The target is NADPH-dependent 7-cyano-7-deazaguanine reductase, from bacteria.

Target sequence: MSQSPIQNPTSDPNAQSVQETSESKYGERQIAEGTLITFPNPRVGRRYDIHITLPEFTCKCPFSGYPDFATIHLTYVPDQRVVELKALKLYINSYRDRYISHEESVNQILDDIVAACDPLEITVKGDFLPRGNVHTVIEVHHQK

Starting minibinder sequence: GLEPLSIEELAEYADTYGRLHNRLKRWMAENPEEVDDGDRDLLDYYRREFNRFYREYLRKLAAQ

Backbone model:
């Protein structure tokens, strides 16, 4: 009966291959991998929706350790700040070695974006690649 | 470990990482001015994961 996602003792499920880069020659730390960056909304007061598709989300099942794959659909109405896309890409890609459930990953993404830019409305949808006969879509909403 | 995975599951994982790798490589070739170290790290990650699943797939195939 072997249900552990980690079968060998040397693997650390939170190995810091992506999120703990402490030194970067890249613009002298202008962008730390996994950190969301925002800039001022150019049209505060104008309601408009931003739709972003991130088709290459990968994480690992916390129970089996095997990869999960998803397309992340992000829709939000900005308030004061807009999320910078290069940083968003790096943030999403930082999940690749993270052991996290489908449900928690989508919720965490929403929480982190809300913390970064405080949007008027946001929806994060994770459309996970089917495993066996199961297709999971997780959708989380927030508005202030 | 990968030992519990079937040959079919291993092929599927390898194929998925192969597609992710090839798509990213193509995007990097088409957008060289936008490529950063994070993209290069991800490309290498996809290659390593492809090799990991593909190697086990081949081992199981040979054992049939």
């Amino acid at each position: 009966m072997s249900q552990s996602p980690i079968q060998n003792p040397t693997s650390d499920p939170n190995a810091q291959s992506v999120q703990e880069t402490s030194e970067s020659k890249y613009g002298e730390r202008q962008i730390a991998e996994g950190t969301l960056i925002t800039f001022p909304n150019p049209r505060v007061g104008r309601r408009y929706d931003i739709h972003i598709t991130l088709p290459e989300f990968t994480c690992k099942c916390p129970f089996s350790g095997y990869p999960d794959f998803a397309t992340i659909h992000l829709t939000y109405v900005p308030d004061q700040r807009v999320v910078e896309l290069k940083a968003l890409k790096l943030y999403i890609n930082s999940y690749r070695d993270r052991y996290i459930s489908h449900e928690e990953s989508v919720n965490q993404i929403l929480d982190d974006i809300v913390a970064a830019c405080d949007p008027l409305e946001i929806t994060v949808k994770g459309d996970f690649l089917p495993r066996g006969n199961v297709h999971t879509v997780i959708e989380v909403h927030h508005q202030k | 470990g990968l030992e519990p995975l079937s040959i079919e599951e291993l092929a599927e994982y390898a194929d998925t990482y192969g597609r992710l790798h090839n798509r990213l490589k193509r995007w990097m070739a088409e957008n060289p001015e936008e490529v950063d170290d994070g993209d290069r790290d991800l490309l290498d990650y996809y290659r390593r994961e492809f090799n990991r699943f593909y190697r086990e797939y081949l081992r199981k195939l040979a054992a049939q």

No experiment stands behind what follows: the structures and binding outcomes are all computed predictions.

## Step 1: L42→Y and Y45→E

With L42→Y and Y45→E, both in the binder's second helix, the predicted binding outlook was strongly negative. L42 had rested against target N93 and R96, while Y45 lay along target R96 and D97 and hydrogen-bonded to the R96 backbone. The variant could not be placed reliably on the target.

A tyrosine may be too bulky at 42, and a glutamate at 45 would remove the ring and bring a negative charge near target D97. The swaps came together, so neither could be blamed alone. Both were dropped.

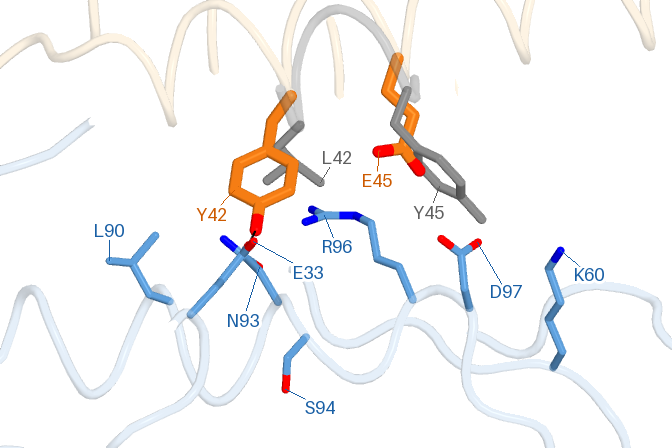
L42→Y and Y45→E, with old side chains in gray, new ones in orange, and target residues, including N93, R96 and D97, in blue. In every panel, a dashed line is a polar contact in that particular model; the description keeps to bonds found in a majority of the models.

## Step 2: V35→I

Introducing V35→I, in the loop between the binder's helices, was predicted to leave binding about where it was. Neither side chain made steady contact with the target, so the extra carbon probably had little to act on. Elsewhere, binder R47 met target P13, and binder R52 no longer sat near the like charge of target K60. The starting design was kept.

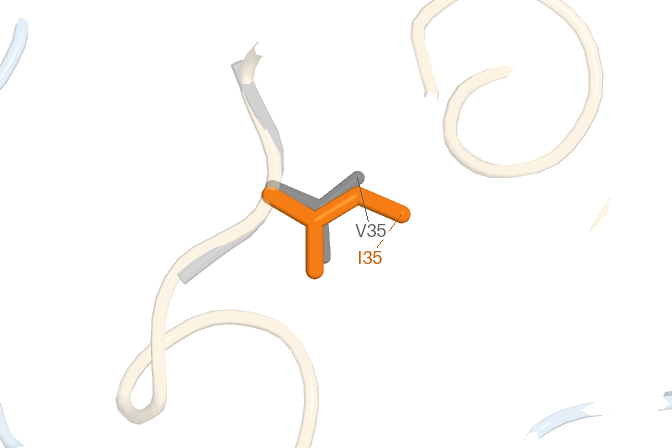
V35→I, with the old binder laid onto the new pose and no target residue close enough to draw.

## Step 3: Y17→V

Predicted binding after Y17→V, in the first helix, was far weaker. The tyrosine had covered target P67 and F69, and with valine there was no dependable binding pose. Proline and phenylalanine offer a good surface for an aromatic ring, and a short valine probably could not reach across it. Valine is also less comfortable in a helix. Y17 stayed.

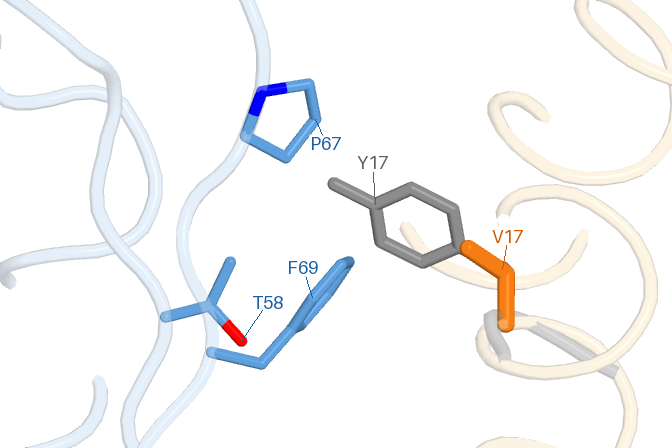
Y17→V beside target T58, P67 and F69, with the variant laid onto the earlier pose.

## Step 4: L42→P

For L42→P, in the second helix, the computed outlook was negative. Leucine had fitted against target N93 and R96, whereas proline only grazed them. The binder shifted, and its Y45 lost the hydrogen bond to the target R96 backbone. Binder Y13 gained a hydrogen bond to target R131, and binder D41 reached target I31 but also approached the like charge of target E28.

Proline lacks a backbone amide hydrogen, so it may have disturbed the helix as well as thinning the contact. The swap was discarded.

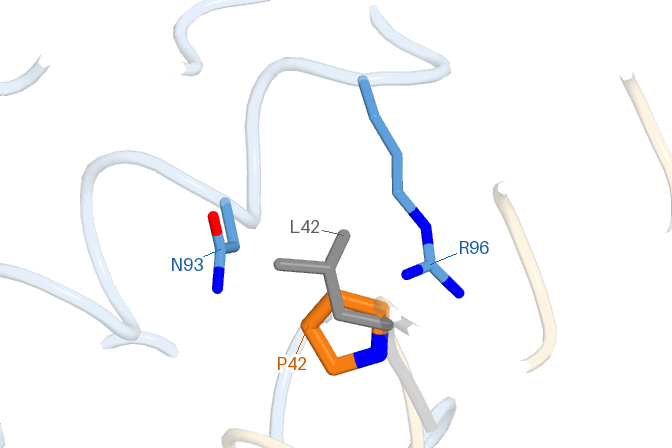
L42→P beside target N93 and R96, with the old binder laid onto the new pose.

## Step 5: L2→V

Introducing L2→V, in the binder's N-terminal loop, left modelled binding essentially intact. Like leucine, valine leaned on target Y66, and it also touched target S64. The pose moved, and the backbone of binder G1 lost its hydrogen bond to target Y66. A loop may simply adjust to a smaller hydrophobic side chain. With no net gain, L2 remained.

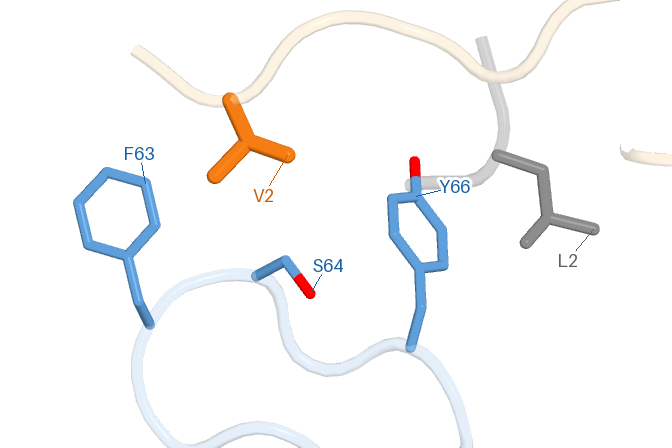
L2→V near target F63, S64 and Y66, with the old binder laid onto the new pose.

## Step 6: P4→Q

Computed binding after P4→Q, in the same loop, was about the same. Both residues only brushed target Y66. The binder shifted and its L2 came away from Y66 at no evident cost, which suggested some slack at this end of the interface. The starting design remained the best design so far.

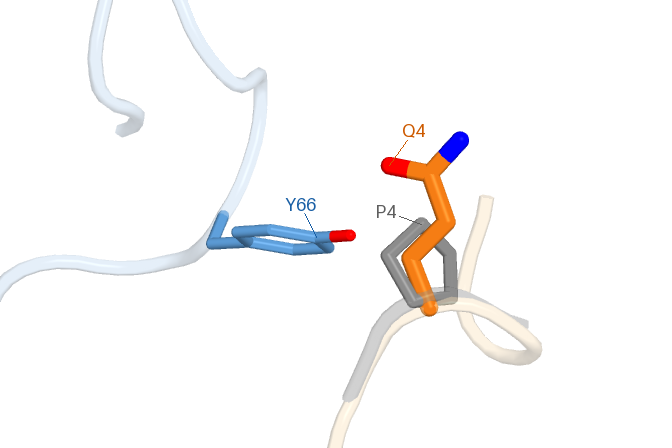
P4→Q near target Y66, with the old binder laid onto the new pose.

## Step 7: L20→D and V35→T

With L20→D in the first helix and V35→T in the connecting loop, the predicted outlook was negative. L20 had touched both E56 and F69 of the target. Aspartate lost F69 and set its carboxylate beside that of E56. In the shifted pose, binder R23 pressed against target E56, and binder D41 met target E28 and hydrogen-bonded to its backbone.

Position 35 again had no steady contact, so repulsion and lost hydrophobic cover at 20 were the likelier explanation, though the pair did not isolate it. Neither swap was kept.

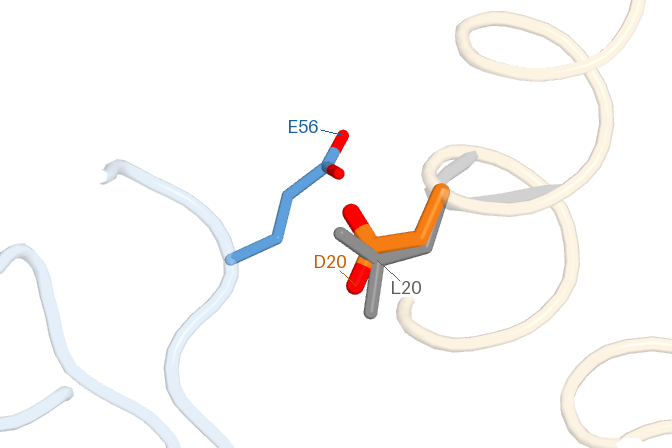
L20→D beside target E56, with the old binder laid onto the new pose.

## Step 8: L20→H

Introducing L20→H was predicted to raise binding. Histidine stayed against target E56 and let go of target F69. As the binder resettled, its Y46 formed a hydrogen bond to target E56, its Y13 formed one to target R131, and its R52 moved clear of target K60.

Histidine is polar without being acidic, so it plausibly suits a neighbouring glutamate better than leucine or aspartate does. It made no hydrogen bond to the target itself, however, and the benefit may have come through the new pose. This became the best design so far, and H20 was carried forward.

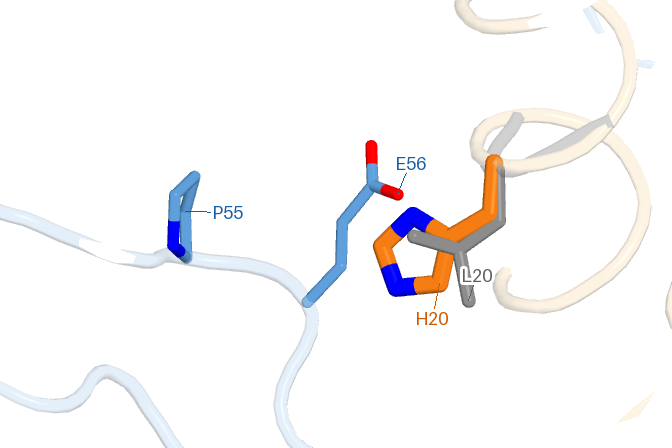
L20→H beside target P55 and E56, with the old binder laid onto the new pose.

## Step 9: A29→E

Modelled binding after A29→E, late in the first helix, was about the same as for the H20 design. Neither residue engaged the target steadily, and the other contacts held. The new charge presumably faced solvent. A29 was retained.

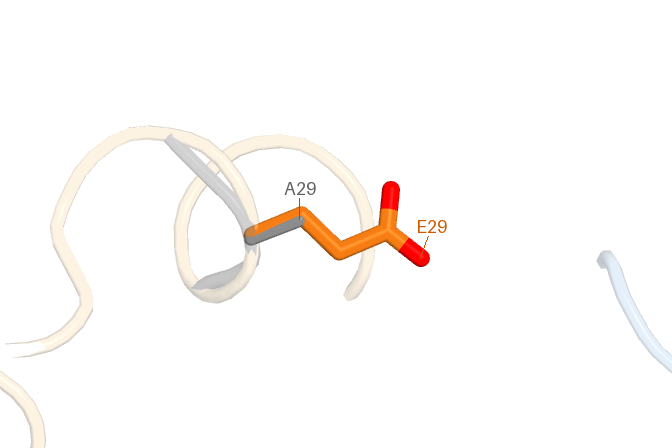
A29→E, with the old binder laid onto the new pose and no target residue near enough to show.

## Step 10: K25→A

For K25→A, also in the first helix, the computed outlook was neutral. The lysine had lain against target Q16; alanine gave up that contact, and the pose shifted. A touch between two flexible polar side chains was probably worth little. The swap was not adopted.

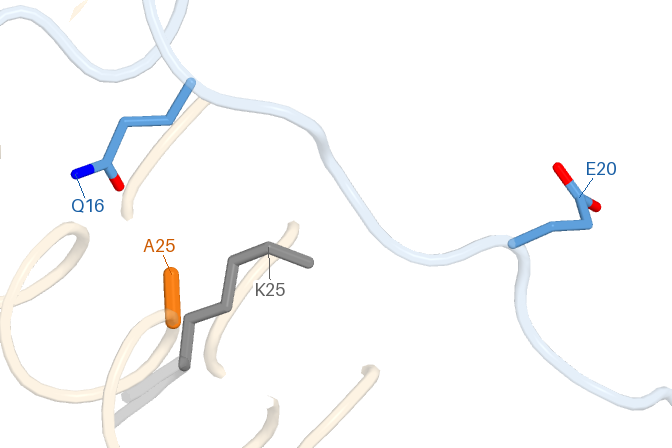
K25→A near target Q16 and E20.

## Step 11: Y13→E

Introducing Y13→E, in the first helix, was predicted to lower binding sharply. The tyrosine had covered target P67 and F69 and hydrogen-bonded to both the P67 backbone and target R131. Glutamate still touched P67 and made a salt bridge with R131, but lost F69 and the backbone bond.

The rearrangement spread. Binder G1 lost its bond to target Y66, binder H20 moved from target E56 to F69, and binder D36 switched its salt bridge from target K86 to K89. The ring seemed to anchor the pose in a way that a charge pair could not. Y13 stayed.

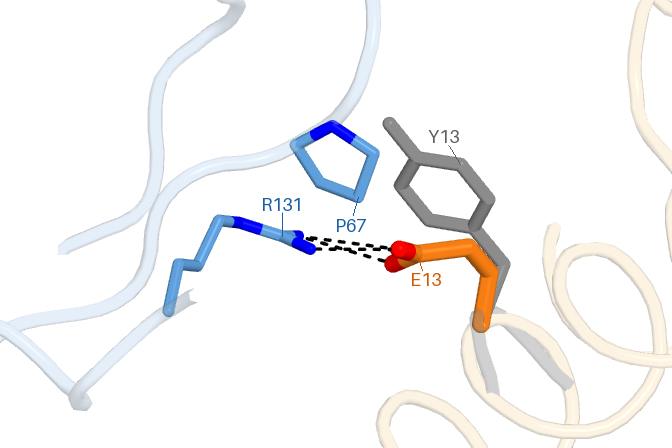
Y13→E beside target P67 and R131, with the old binder laid onto the new pose.

## Step 12: R48→W

Predicted binding after R48→W, in the second helix, was about unchanged. Arginine had no steady partner, while tryptophan reached target Y26. The pose shifted, though, and binder Y45 lost its hydrogen bond to the target R96 backbone. The gain and the loss may have cancelled, and R48 was kept.

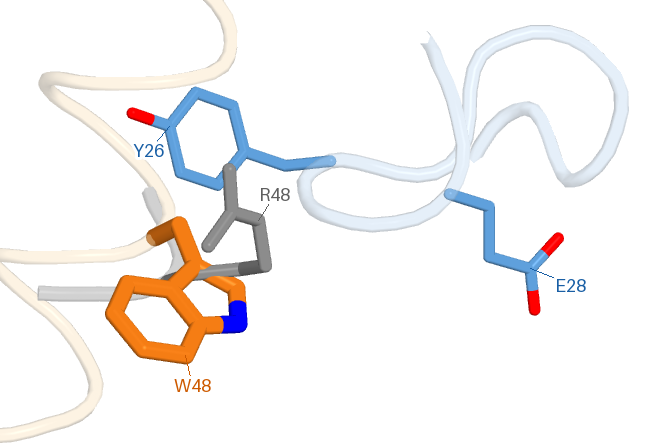
R48→W near target Y26 and E28.

## Step 13: D15→A and Y45→W

With D15→A in the first helix and Y45→W in the second, the modelled outlook was neutral. Alanine gave up most of the aspartate's contact with target P5. In a shifted pose, tryptophan lost the tyrosine's bond to the target R96 backbone but stayed against that residue, added target T58 and D97, and hydrogen-bonded to D97.

Position 45 thus appeared to accept another aromatic hydrogen-bond donor, although the two swaps could have offset each other. Neither was carried forward.

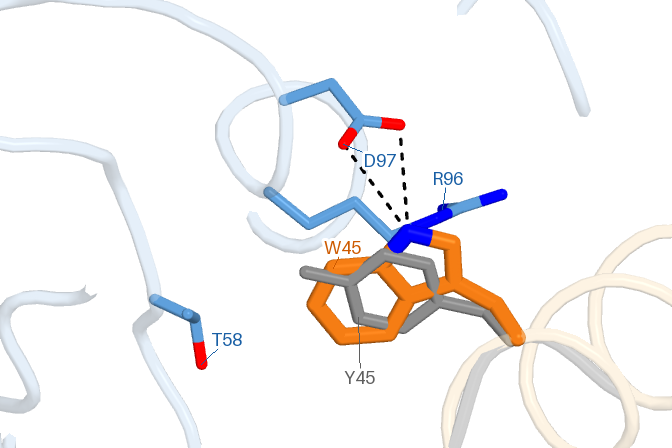
Y45→W beside target T58, R96 and D97, with the old binder laid onto the new pose.

## Step 14: P4→V and F53→W

Computed binding after P4→V in the N-terminal loop and F53→W in the second helix was weaker. Valine lost the proline's faint touch on target Y66. Tryptophan kept the phenylalanine's contact with target P67 and extended to Y66.

The binder moved, bringing its E12 onto target L129 and its Y13 onto target Y66, while the backbone bond to Y66 passed from binder G1 to E3. Y13 also lost its hydrogen bond to the target P67 backbone. The larger ring may have pushed Y13 out of position, but the loop swap could have contributed too. Both were dropped.

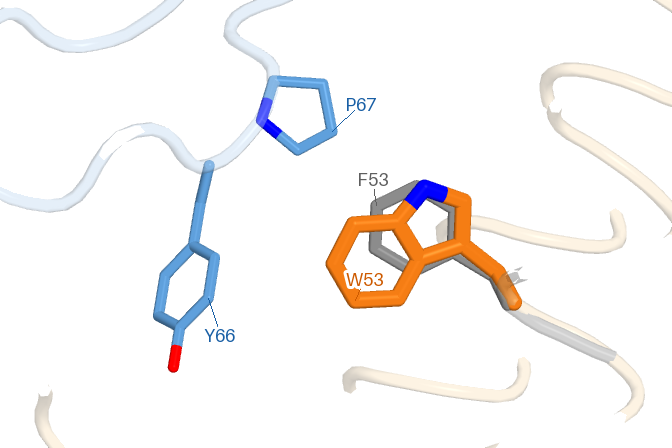
F53→W beside target Y66 and P67, with the old binder laid onto the new pose.

## Step 15: H21→Y and Y46→R

Introducing H21→Y in the first helix and Y46→R in the second was predicted to raise binding. H21 had touched target P13, and Y21 found no steady partner. At 46, the tyrosine's hydrogen bond to target E56 became a salt bridge, with arginine lying against the glutamate. The pose adjusted so that binder H20 reached target F69, and binder Y45 met target D97 and hydrogen-bonded to it.

Another positive charge at target E56 was the most plausible source of the gain, but neither swap was tried alone. Both went into the new best design so far.

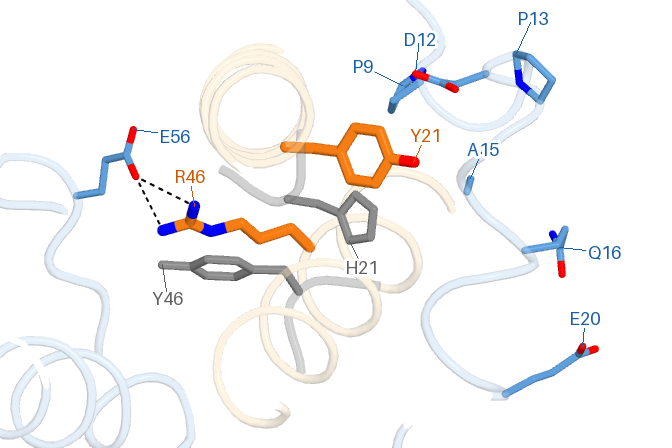
H21→Y and Y46→R, with target residues including P13, Q16 and E56.

## Step 16: R40→V and F50→A

For R40→V and F50→A, both in the second helix, the predicted outlook was neutral. Arginine had only skimmed target T21, whereas valine settled against target Q19, E20 and T21. Phenylalanine had rested on target P9, and alanine hardly reached P9 or its neighbour T10.

Elsewhere, binder Y17 met target T58, binder D36 met target L90, and binder Y54 hydrogen-bonded to the target I6 backbone. These gains may have balanced the missing ring. Neither swap was kept.

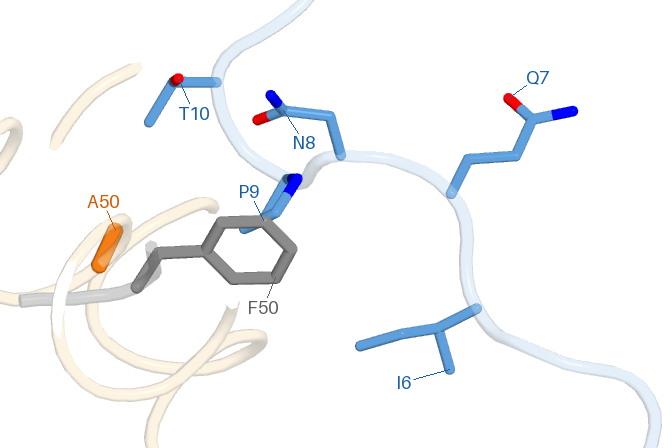
F50→A near target I6, Q7, N8, P9 and T10.

## The final design

The best design overall came from step 15 and carried L20→H, H21→Y and Y46→R. It was predicted to bind far better than the start, and its interface was modelled with confidence.

Final sequence: GLEPLSIEELAEYADTYGRHYNRLKRWMAENPEEVDDGDRDLLDYRRREFNRFYREYLRKLAAQ

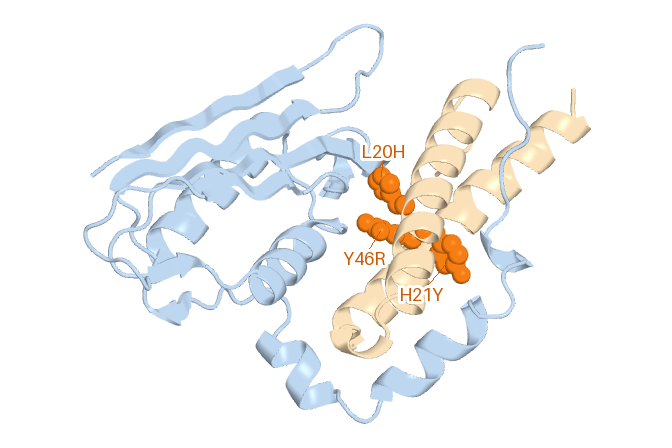
The final complex, with the target in pale blue, the binder in pale orange, and side chains that differ from the start as orange spheres.

## What this target wants from a binder

The predictions favored aromatic rings at binder positions 13 and 17, over target P67 and F69, with Y13 also bonding to the P67 backbone. Glutamate at 13 and valine at 17 were the most damaging single swaps. Beside them, phenylalanine was the safer choice at binder position 53, since tryptophan was part of a pair predicted to weaken binding.

Around target E56, the predictions favored polar or positive partners: histidine at binder position 20 and arginines at 23 and 46, although R46 was only seen together with Y21. An acid at 20 looked like something to avoid.

Against target N93, R96 and D97, they favored leucine at binder position 42 and an aromatic hydrogen-bond donor at 45. Proline at 42 was unfavorable, and tyrosine at 42 with glutamate at 45 much more so. Binder D36 and D39 supplied salt bridges to target K86 and K89, but neither was varied.

Binder positions 2, 4, 25, 29, 35 and 48 each tolerated a single swap without gain. Added contacts were not enough to improve predicted binding; the designs that advanced kept the aromatic anchors and offered better-matched neighbours to target E56.